# Designing a Minibinder for a Nuclease A Inhibitor-Like Protein

The target was a nuclease A inhibitor-like protein from Sphingobacteriaceae, or possibly one domain of it.

Target sequence: MSLQSNLERAANGLVMMSESEYPFDYISSEETALSPALALKLTGKPEGTLITTTTLDYLLRNLTDPSSGSVSSAEAEQYQQMAAALKDSLKELTVYRVGDVQVDVLILGLTAGGKVAGMRTKLIET

Starting binder: SYRRKRRAIERYRRQAQAMRLTPEQRARADDLLRRQYAALEQGRPDFRDYAQILLGLFRQARKAA

The two are predicted to dock like this:
Amino acid sequence: MSLQSNLERAANGLVMMSESEYPFDYISSEETALSPALALKLTGKPEGTLITTTTLDYLLRNLTDPSSGSVSSAEAEQYQQMAAALKDSLKELTVYRVGDVQVDVLILGLTAGGKVAGMRTKLIET
Amino acid sequence: SYRRKRRAIERYRRQAQAMRLTPEQRARADDLLRRQYAALEQGRPDFRDYAQILLGLFRQARKAA
Repeated sequence: MSLQSNLERAANGLVMMSESEYPFDYISSEETALSPALALKLTGKPEGTLITTTTLDYLLRNLTDPSSGSVSSAEAEQYQQMAAALKDSLKELTVYRVGDVQVDVLILGLTAGGKVAGMRTKLIET
Repeated sequence: SYRRKRRAIERYRRQAQAMRLTPEQRARADDLLRRQYAALEQGRPDFRDYAQILLGLFRQARKAA
């Protein structure tokens, strides 16, 4: 099973809960280092766009917690399994948030081959 | 900005009013809206947590309909 197929399977049917409900799409790059500049490049947003970072656990904090009220217990388990797949497959996982209000979210890490890959999604936050 | 966030909470309130919610869901939505207003007025960052949880509640209500 390829990295892409494995991650797409783990993320199938899941959305990043916000005002939008955008799925998680596979993304990769030939680059070998994580940086805010790479994250910006991958989104295509203009220079000067706000970039912040967070962890995968923080990003998914309400989606992986069945007591939060945002998801069913079955859904929380699916998000937990996606998070586990990302952590098992990628080193140095970092979440880049690019933009404000319409935020591109890049969950990126390093493959066994030393290249950048991960998942992308989107948020609408006001 | 405070105004943008307040307008968002108002939009969520209108969305809750338009939806078919159970009494339990409506009580929960009202509580989450109240917490969002309080967080906004106090400058607390947890405004976004309450918003995400509320939007999740809306999604669950739509799927049950």

Binding was never measured; every structure and outcome below is a computed prediction.

## Around the target's C-terminal end

Trial 1 combined R4Y, R28Q, L57H and R62M. This variant was predicted to bind far worse and was dropped, leaving the starting design as the baseline. Binder R4 had rested against target V101, R28 had hydrogen-bonded to the backbone of target S68, L57 had grazed target G69, and R62 had formed a salt bridge with target E21. The variant could not be placed reliably, and no single replacement could be blamed.

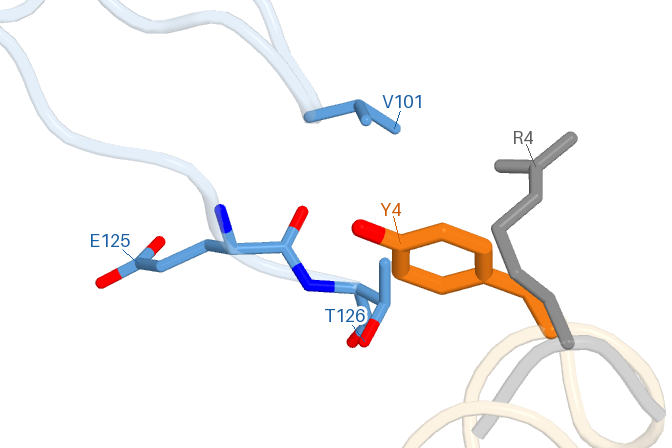
R4Y overlaid on the earlier pose near target V101, E125 and T126, with the old side chain gray, the new one orange and target residues blue. These views use one predicted model apiece and draw its polar contacts as dashes; the description keeps to bonds found in a majority of the models.

After R48K in trial 2, the binder was predicted to bind tighter, and it became the baseline. In helix 3, lysine kept arginine's packing and salt bridge with target E125 and stayed near the like-charged target R97. It gave up a hydrogen bond to the backbone of target T126, while binder I53 gained contact with target G69. The smaller side chain may have let the helix settle better.

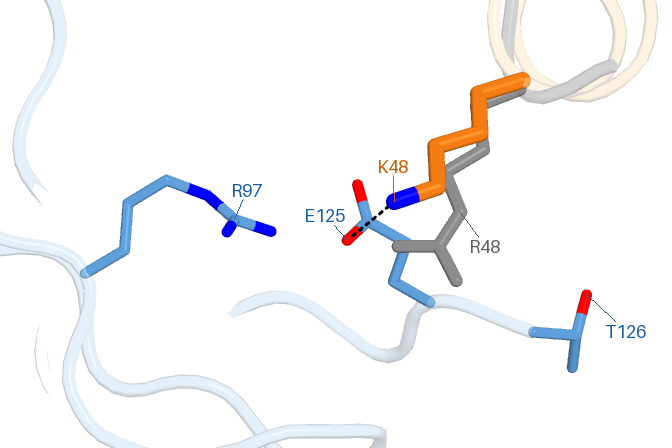
R48K with target R97, E125 and T126.

For F47Y in trial 3, predicted binding was steady, and the baseline stayed. Binder F47 had only brushed target T126, whereas tyrosine, with its added hydroxyl, hydrogen-bonded to that residue's backbone. Such a bond may do little more than replace one to water.

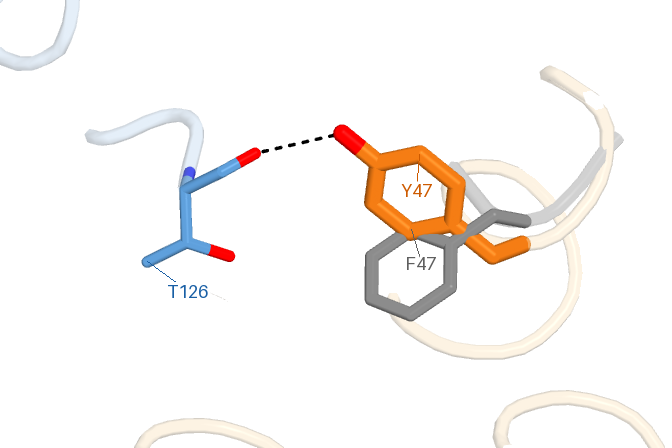
F47Y with target T126.

The A8S variant of trial 4 brought no predicted gain or loss and was not kept. Alanine and serine both lay against target T126 from helix 1, suggesting room for either small side chain. Binder I53 lost its contact with target G69 without apparent cost.

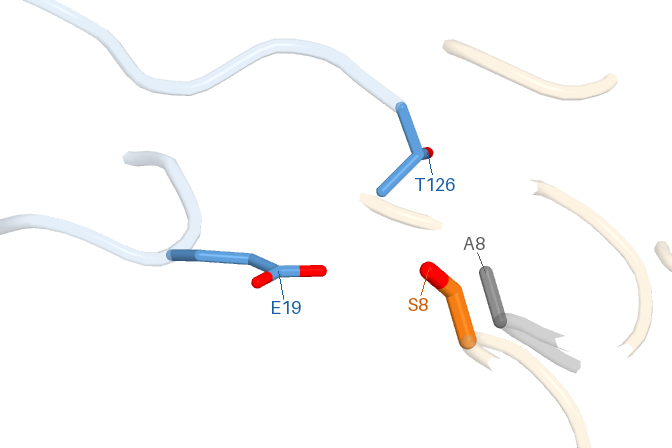
A8S with target E19 and T126.

## The loops around target E19 and S70

After Y12N, R28T, L55Q and G56S in trial 5, the binder was expected to bind far more loosely, and the set was discarded. Binder Y12 had lain against target E19 and hydrogen-bonded to it, while L55 had covered target S18 and E19. Binder R28 lightly touched target G69 in this baseline, as G56 did target M17 and S70. Losing the ring and the leucine may have removed useful packing, but no dependable pose emerged to confirm it.

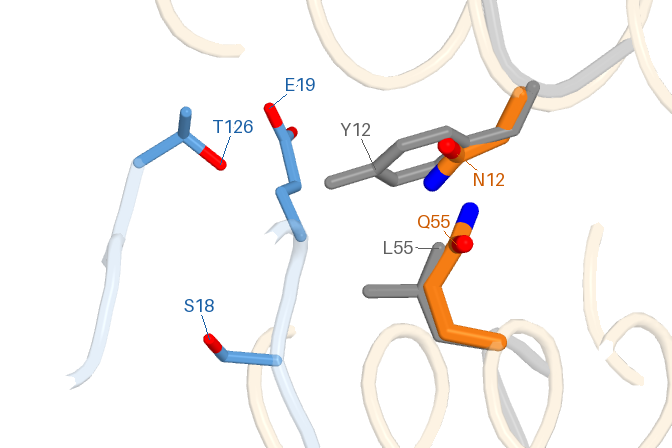
L55Q and Y12N overlaid on the earlier pose, with target S18, E19 and T126.

For Q60E in trial 6, predicted binding was lower, so glutamine stayed. Binder Q60 had hydrogen-bonded to the backbone of target G69 and S70 and nestled against target V71. Glutamate lost these contacts and brought a negative charge near target E75; binder I53 also left target G69. Although similar in shape, glutamate lacks glutamine's hydrogen-bond donor, so lost bonds and repulsion probably both contributed.

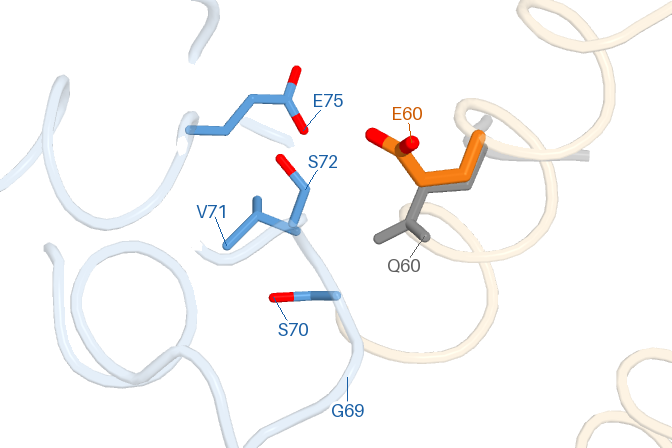
Q60E with target G69, S70, V71, S72 and E75.

## Helix 3 and its surroundings

Trial 7 joined R3E, A38E, E41Q and F47Y. The variant was predicted to bind better and became the baseline. Binder Y47 hydrogen-bonded to target T126, while positions 3, 38 and 41 had no lasting target contact before or after. Because F47Y alone had been neutral, the gain could not be assigned to tyrosine. The set made the binder less positive, which might suit an acidic target, but the contacts did not settle the cause.

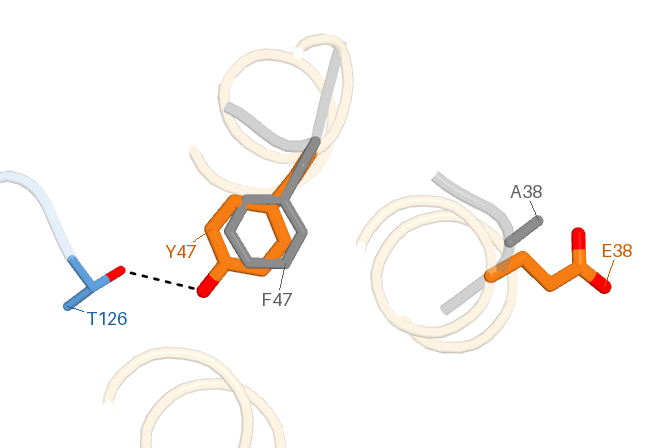
F47Y and A38E, with target T126.

After Y47D, G56Q, Q60E and K63L in trial 8, the modelled binding was far looser, and none was retained. The set replaced the tyrosine bonded to target T126, enlarged the glycine beside target M17 and S70, and removed binder K63's salt bridge partner role with target E75. It also repeated Q60E, already unfavorable alone. With no trustworthy pose, the share of each remained unknown.

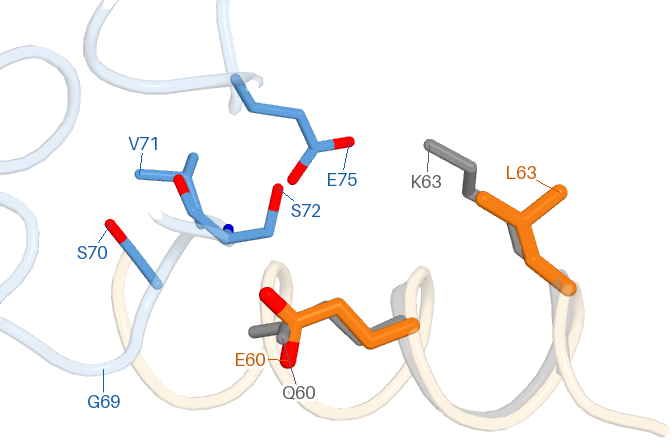
Q60E and K63L overlaid on the earlier pose, with target G69, S70, V71, S72 and E75.

For A29L in trial 9, computed binding was lower, and alanine stayed. Neither residue at this helix 2 position made steady contact with the target, yet helix 3's contacts changed. Binder Q52 shifted its packing from target M17 to N62, I53 shifted from target N62 to S68, and L57 met target G69. Binder Q60 lost its bond to the G69 backbone. The bulkier leucine may have nudged the binder's own helices out of alignment.

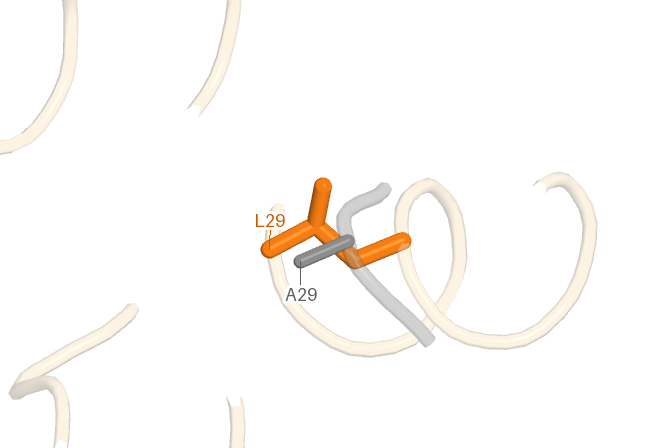
A29L, with no target residue close enough to draw.

Trial 10 combined Y47F, D49E, I53F and G56S. The variant was predicted to bind far worse and was rejected. Binder D49 had formed a salt bridge with target R61 and a hydrogen bond with target N62, and I53 had fitted against target N62 and G69. Y47F removed the hydroxyl near target T126, while the other replacements all added bulk along helix 3. Crowding was plausible, though the variant's placement was too uncertain to show it.

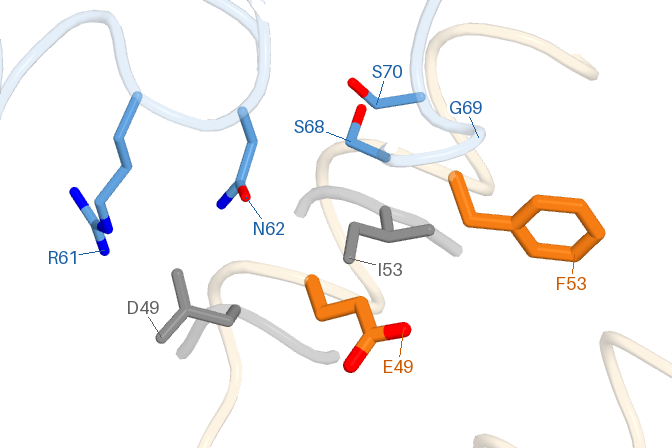
I53F and D49E overlaid on the earlier pose, with target R61, N62, S68, G69 and S70.

## Where helices 1 and 3 meet the target

After R4Y, K5Q, D49Y and L55M in trial 11, the binder was expected to bind far more loosely, so the baseline held. Binder R4 had contacted target V101, K5 target T126, and L55 target S18 and E19. Tyrosine at position 49 could not supply aspartate's charge to target R61. That was one possible cause, but it was not isolated and no credible pose resulted.

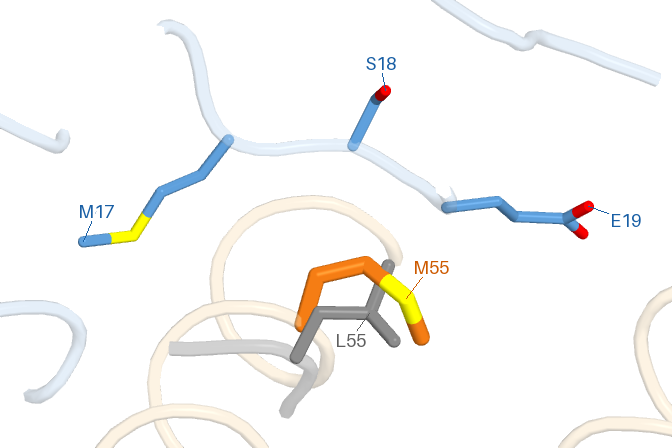
L55M with target M17, S18 and E19.

For Y12H, R28N, G56T and R62H in trial 12, predicted binding was far lower, and the set was dropped. Binder R28 and G56 had made only glancing contacts, whereas Y12 had bonded to target E19 and R62 had paired with target E21. Histidine is shorter than either and mostly uncharged, so it may have served these glutamates poorly. The binder's position was again unresolved.

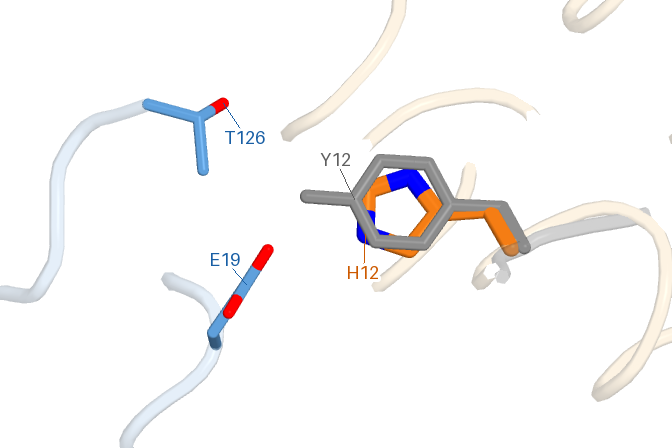
Y12H overlaid on the earlier pose, with target E19 and T126.

The I9Y variant of trial 13 was predicted to bind about as well and was not adopted. Neither side chain engaged the target steadily from helix 1. Elsewhere, binder Y47's bond moved to the backbone of target T126, I53 reached target S68, L55 left target E19, and K48 was no longer close to target R97. These shifts apparently balanced or mattered little.

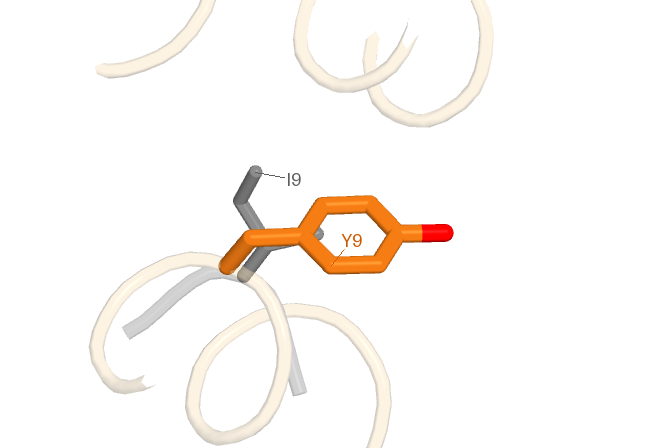
I9Y, with no target residue close enough to draw.

After K5R, Q52R, I53L and R62L in trial 14, the modelled binding was far weaker, and all were discarded. Binder Q52 had lain against target M17 and hydrogen-bonded to both its backbone and target N62, a bridge that the longer, charged arginine might not reproduce. R62L removed the charge facing target E21, while K5R and I53L were milder changes beside target T126 and N62, respectively. No reliable pose was available to separate their effects.

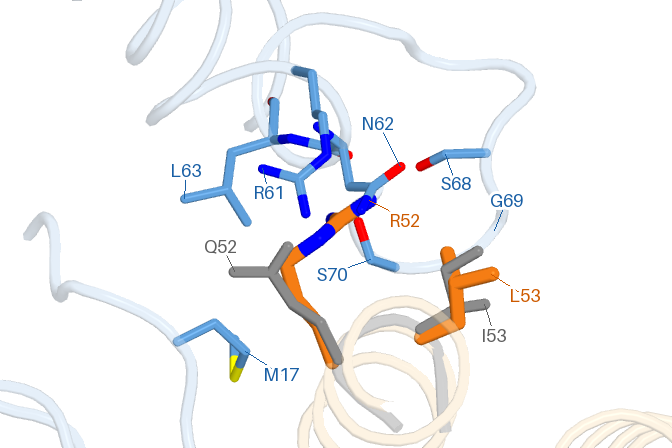
Q52R and I53L overlaid on the earlier pose, with target M17, R61, N62, L63, S68, G69 and S70.

## The ends of helix 3 and the outer surface

For T22S, Q36L, Q41E and K48E in trial 15, predicted binding was steady, and the baseline was unchanged. Binder positions 22, 36 and 41 remained without stable target contacts. E48 still touched target E125, but traded the salt bridge for a like-charge pairing and escaped the like charge of target R97. Binder K5 gained a hydrogen bond to the backbone of target T126. With opposite charges nearby, position 48 may have had little charge preference, although the other replacements could have masked a cost.

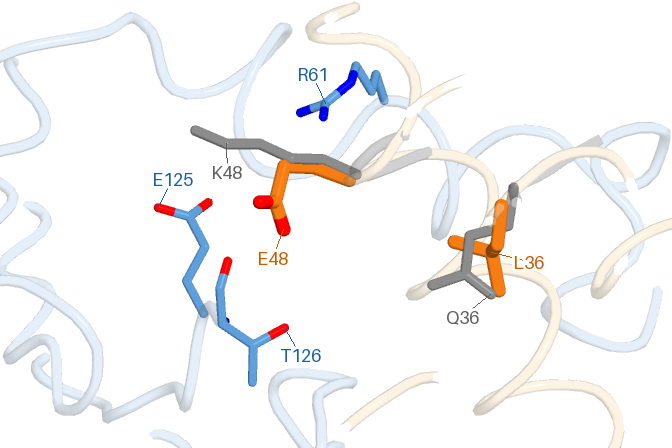
K48E and Q36L, with target R61, E125 and T126.

The P45E variant of trial 16 showed no computed gain or loss and was set aside. This position near the start of helix 3 held no steady target contact as either residue, which probably explained its tolerance. Binder Y47's bond switched to the backbone of target T126, and I53 picked up target S68.

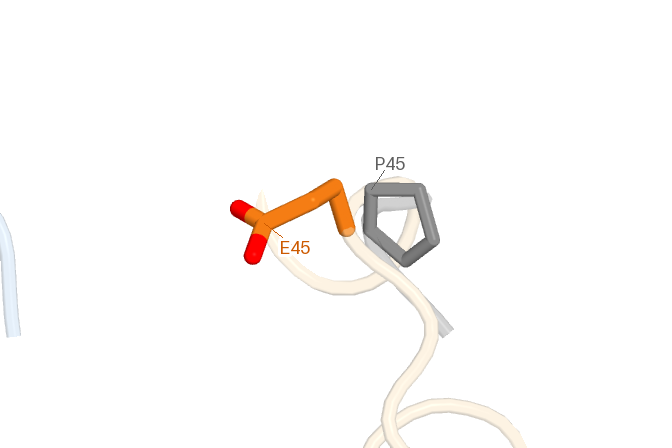
P45E, with no target residue close enough to draw.

After Q60H in trial 17, the binder was predicted to bind far more loosely, and glutamine was retained. Histidine only skimmed target S70, S72 and E75, losing the backbone bonds to target G69 and S70 and the packing against V71. Binder I53's added contact with target S68 did not compensate. Together with Q60E, this suggested that the loop needed glutamine's particular reach and amide geometry.

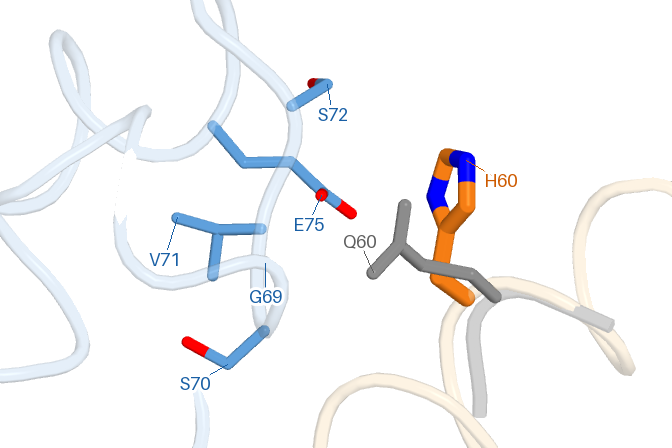
Q60H with target G69, S70, V71, S72 and E75.

For I9V in trial 18, predicted binding was unchanged, and isoleucine stayed. Valine likewise made no lasting target contact, though binder I53 again reached target S68. As with I9Y, size seemed to matter little here.

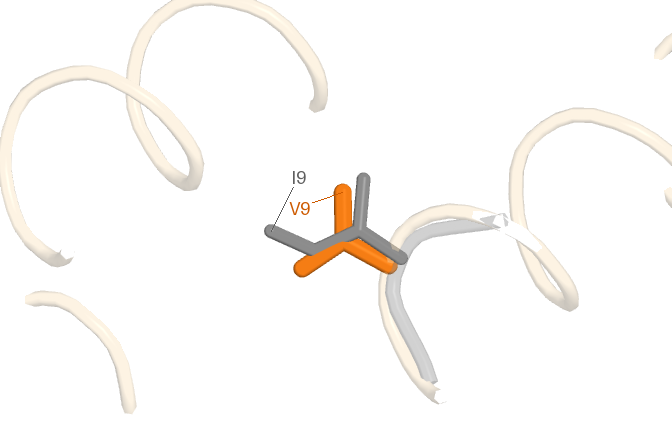
I9V, with no target residue close enough to draw.

## What the target wants from a binder

The best design came from trial 7 and carried R3E, A38E, E41Q, F47Y and R48K. It had a confidently modelled interface and was predicted to bind better than the start.

Final binder: SYERKRRAIERYRRQAQAMRLTPEQRARADDLLRRQYEALQQGRPDYKDYAQILLGLFRQARKAA

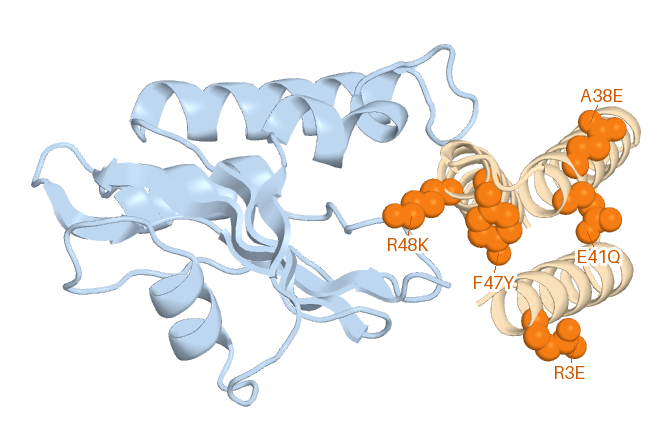
The final complex, with the target pale blue, the binder pale orange and side chains that differ from the start as orange spheres.

The predictions favored an interface carried by helix 3, with the clearest evidence for glutamine at binder position 60, facing target G69 to V71. The modelled contacts also supported a short acid at 49 for target R61 and N62, an amide at 52 between target M17 and N62, and aliphatic side chains at 53 and 55. Positive residues matched the target's glutamates: binder R11 with E19, R59 and R62 with E21, and K63 with E75. Helix 1 added Y12 against target E19, R4 against V101, and K5 and a small residue at 8 against T126. Most of these were changed only in groups or not at all, so their individual importance remained uncertain.

Lysine was favored over arginine at binder position 48, although its salt bridge appeared dispensable, and positions 9 and 45 were tolerant. The predictions argued against glutamate or histidine at 60, leucine at 29, and replacing several interface residues at once. Every set that enlarged G56 also fared far worse in the predictions, so glycine remained the cautious choice there.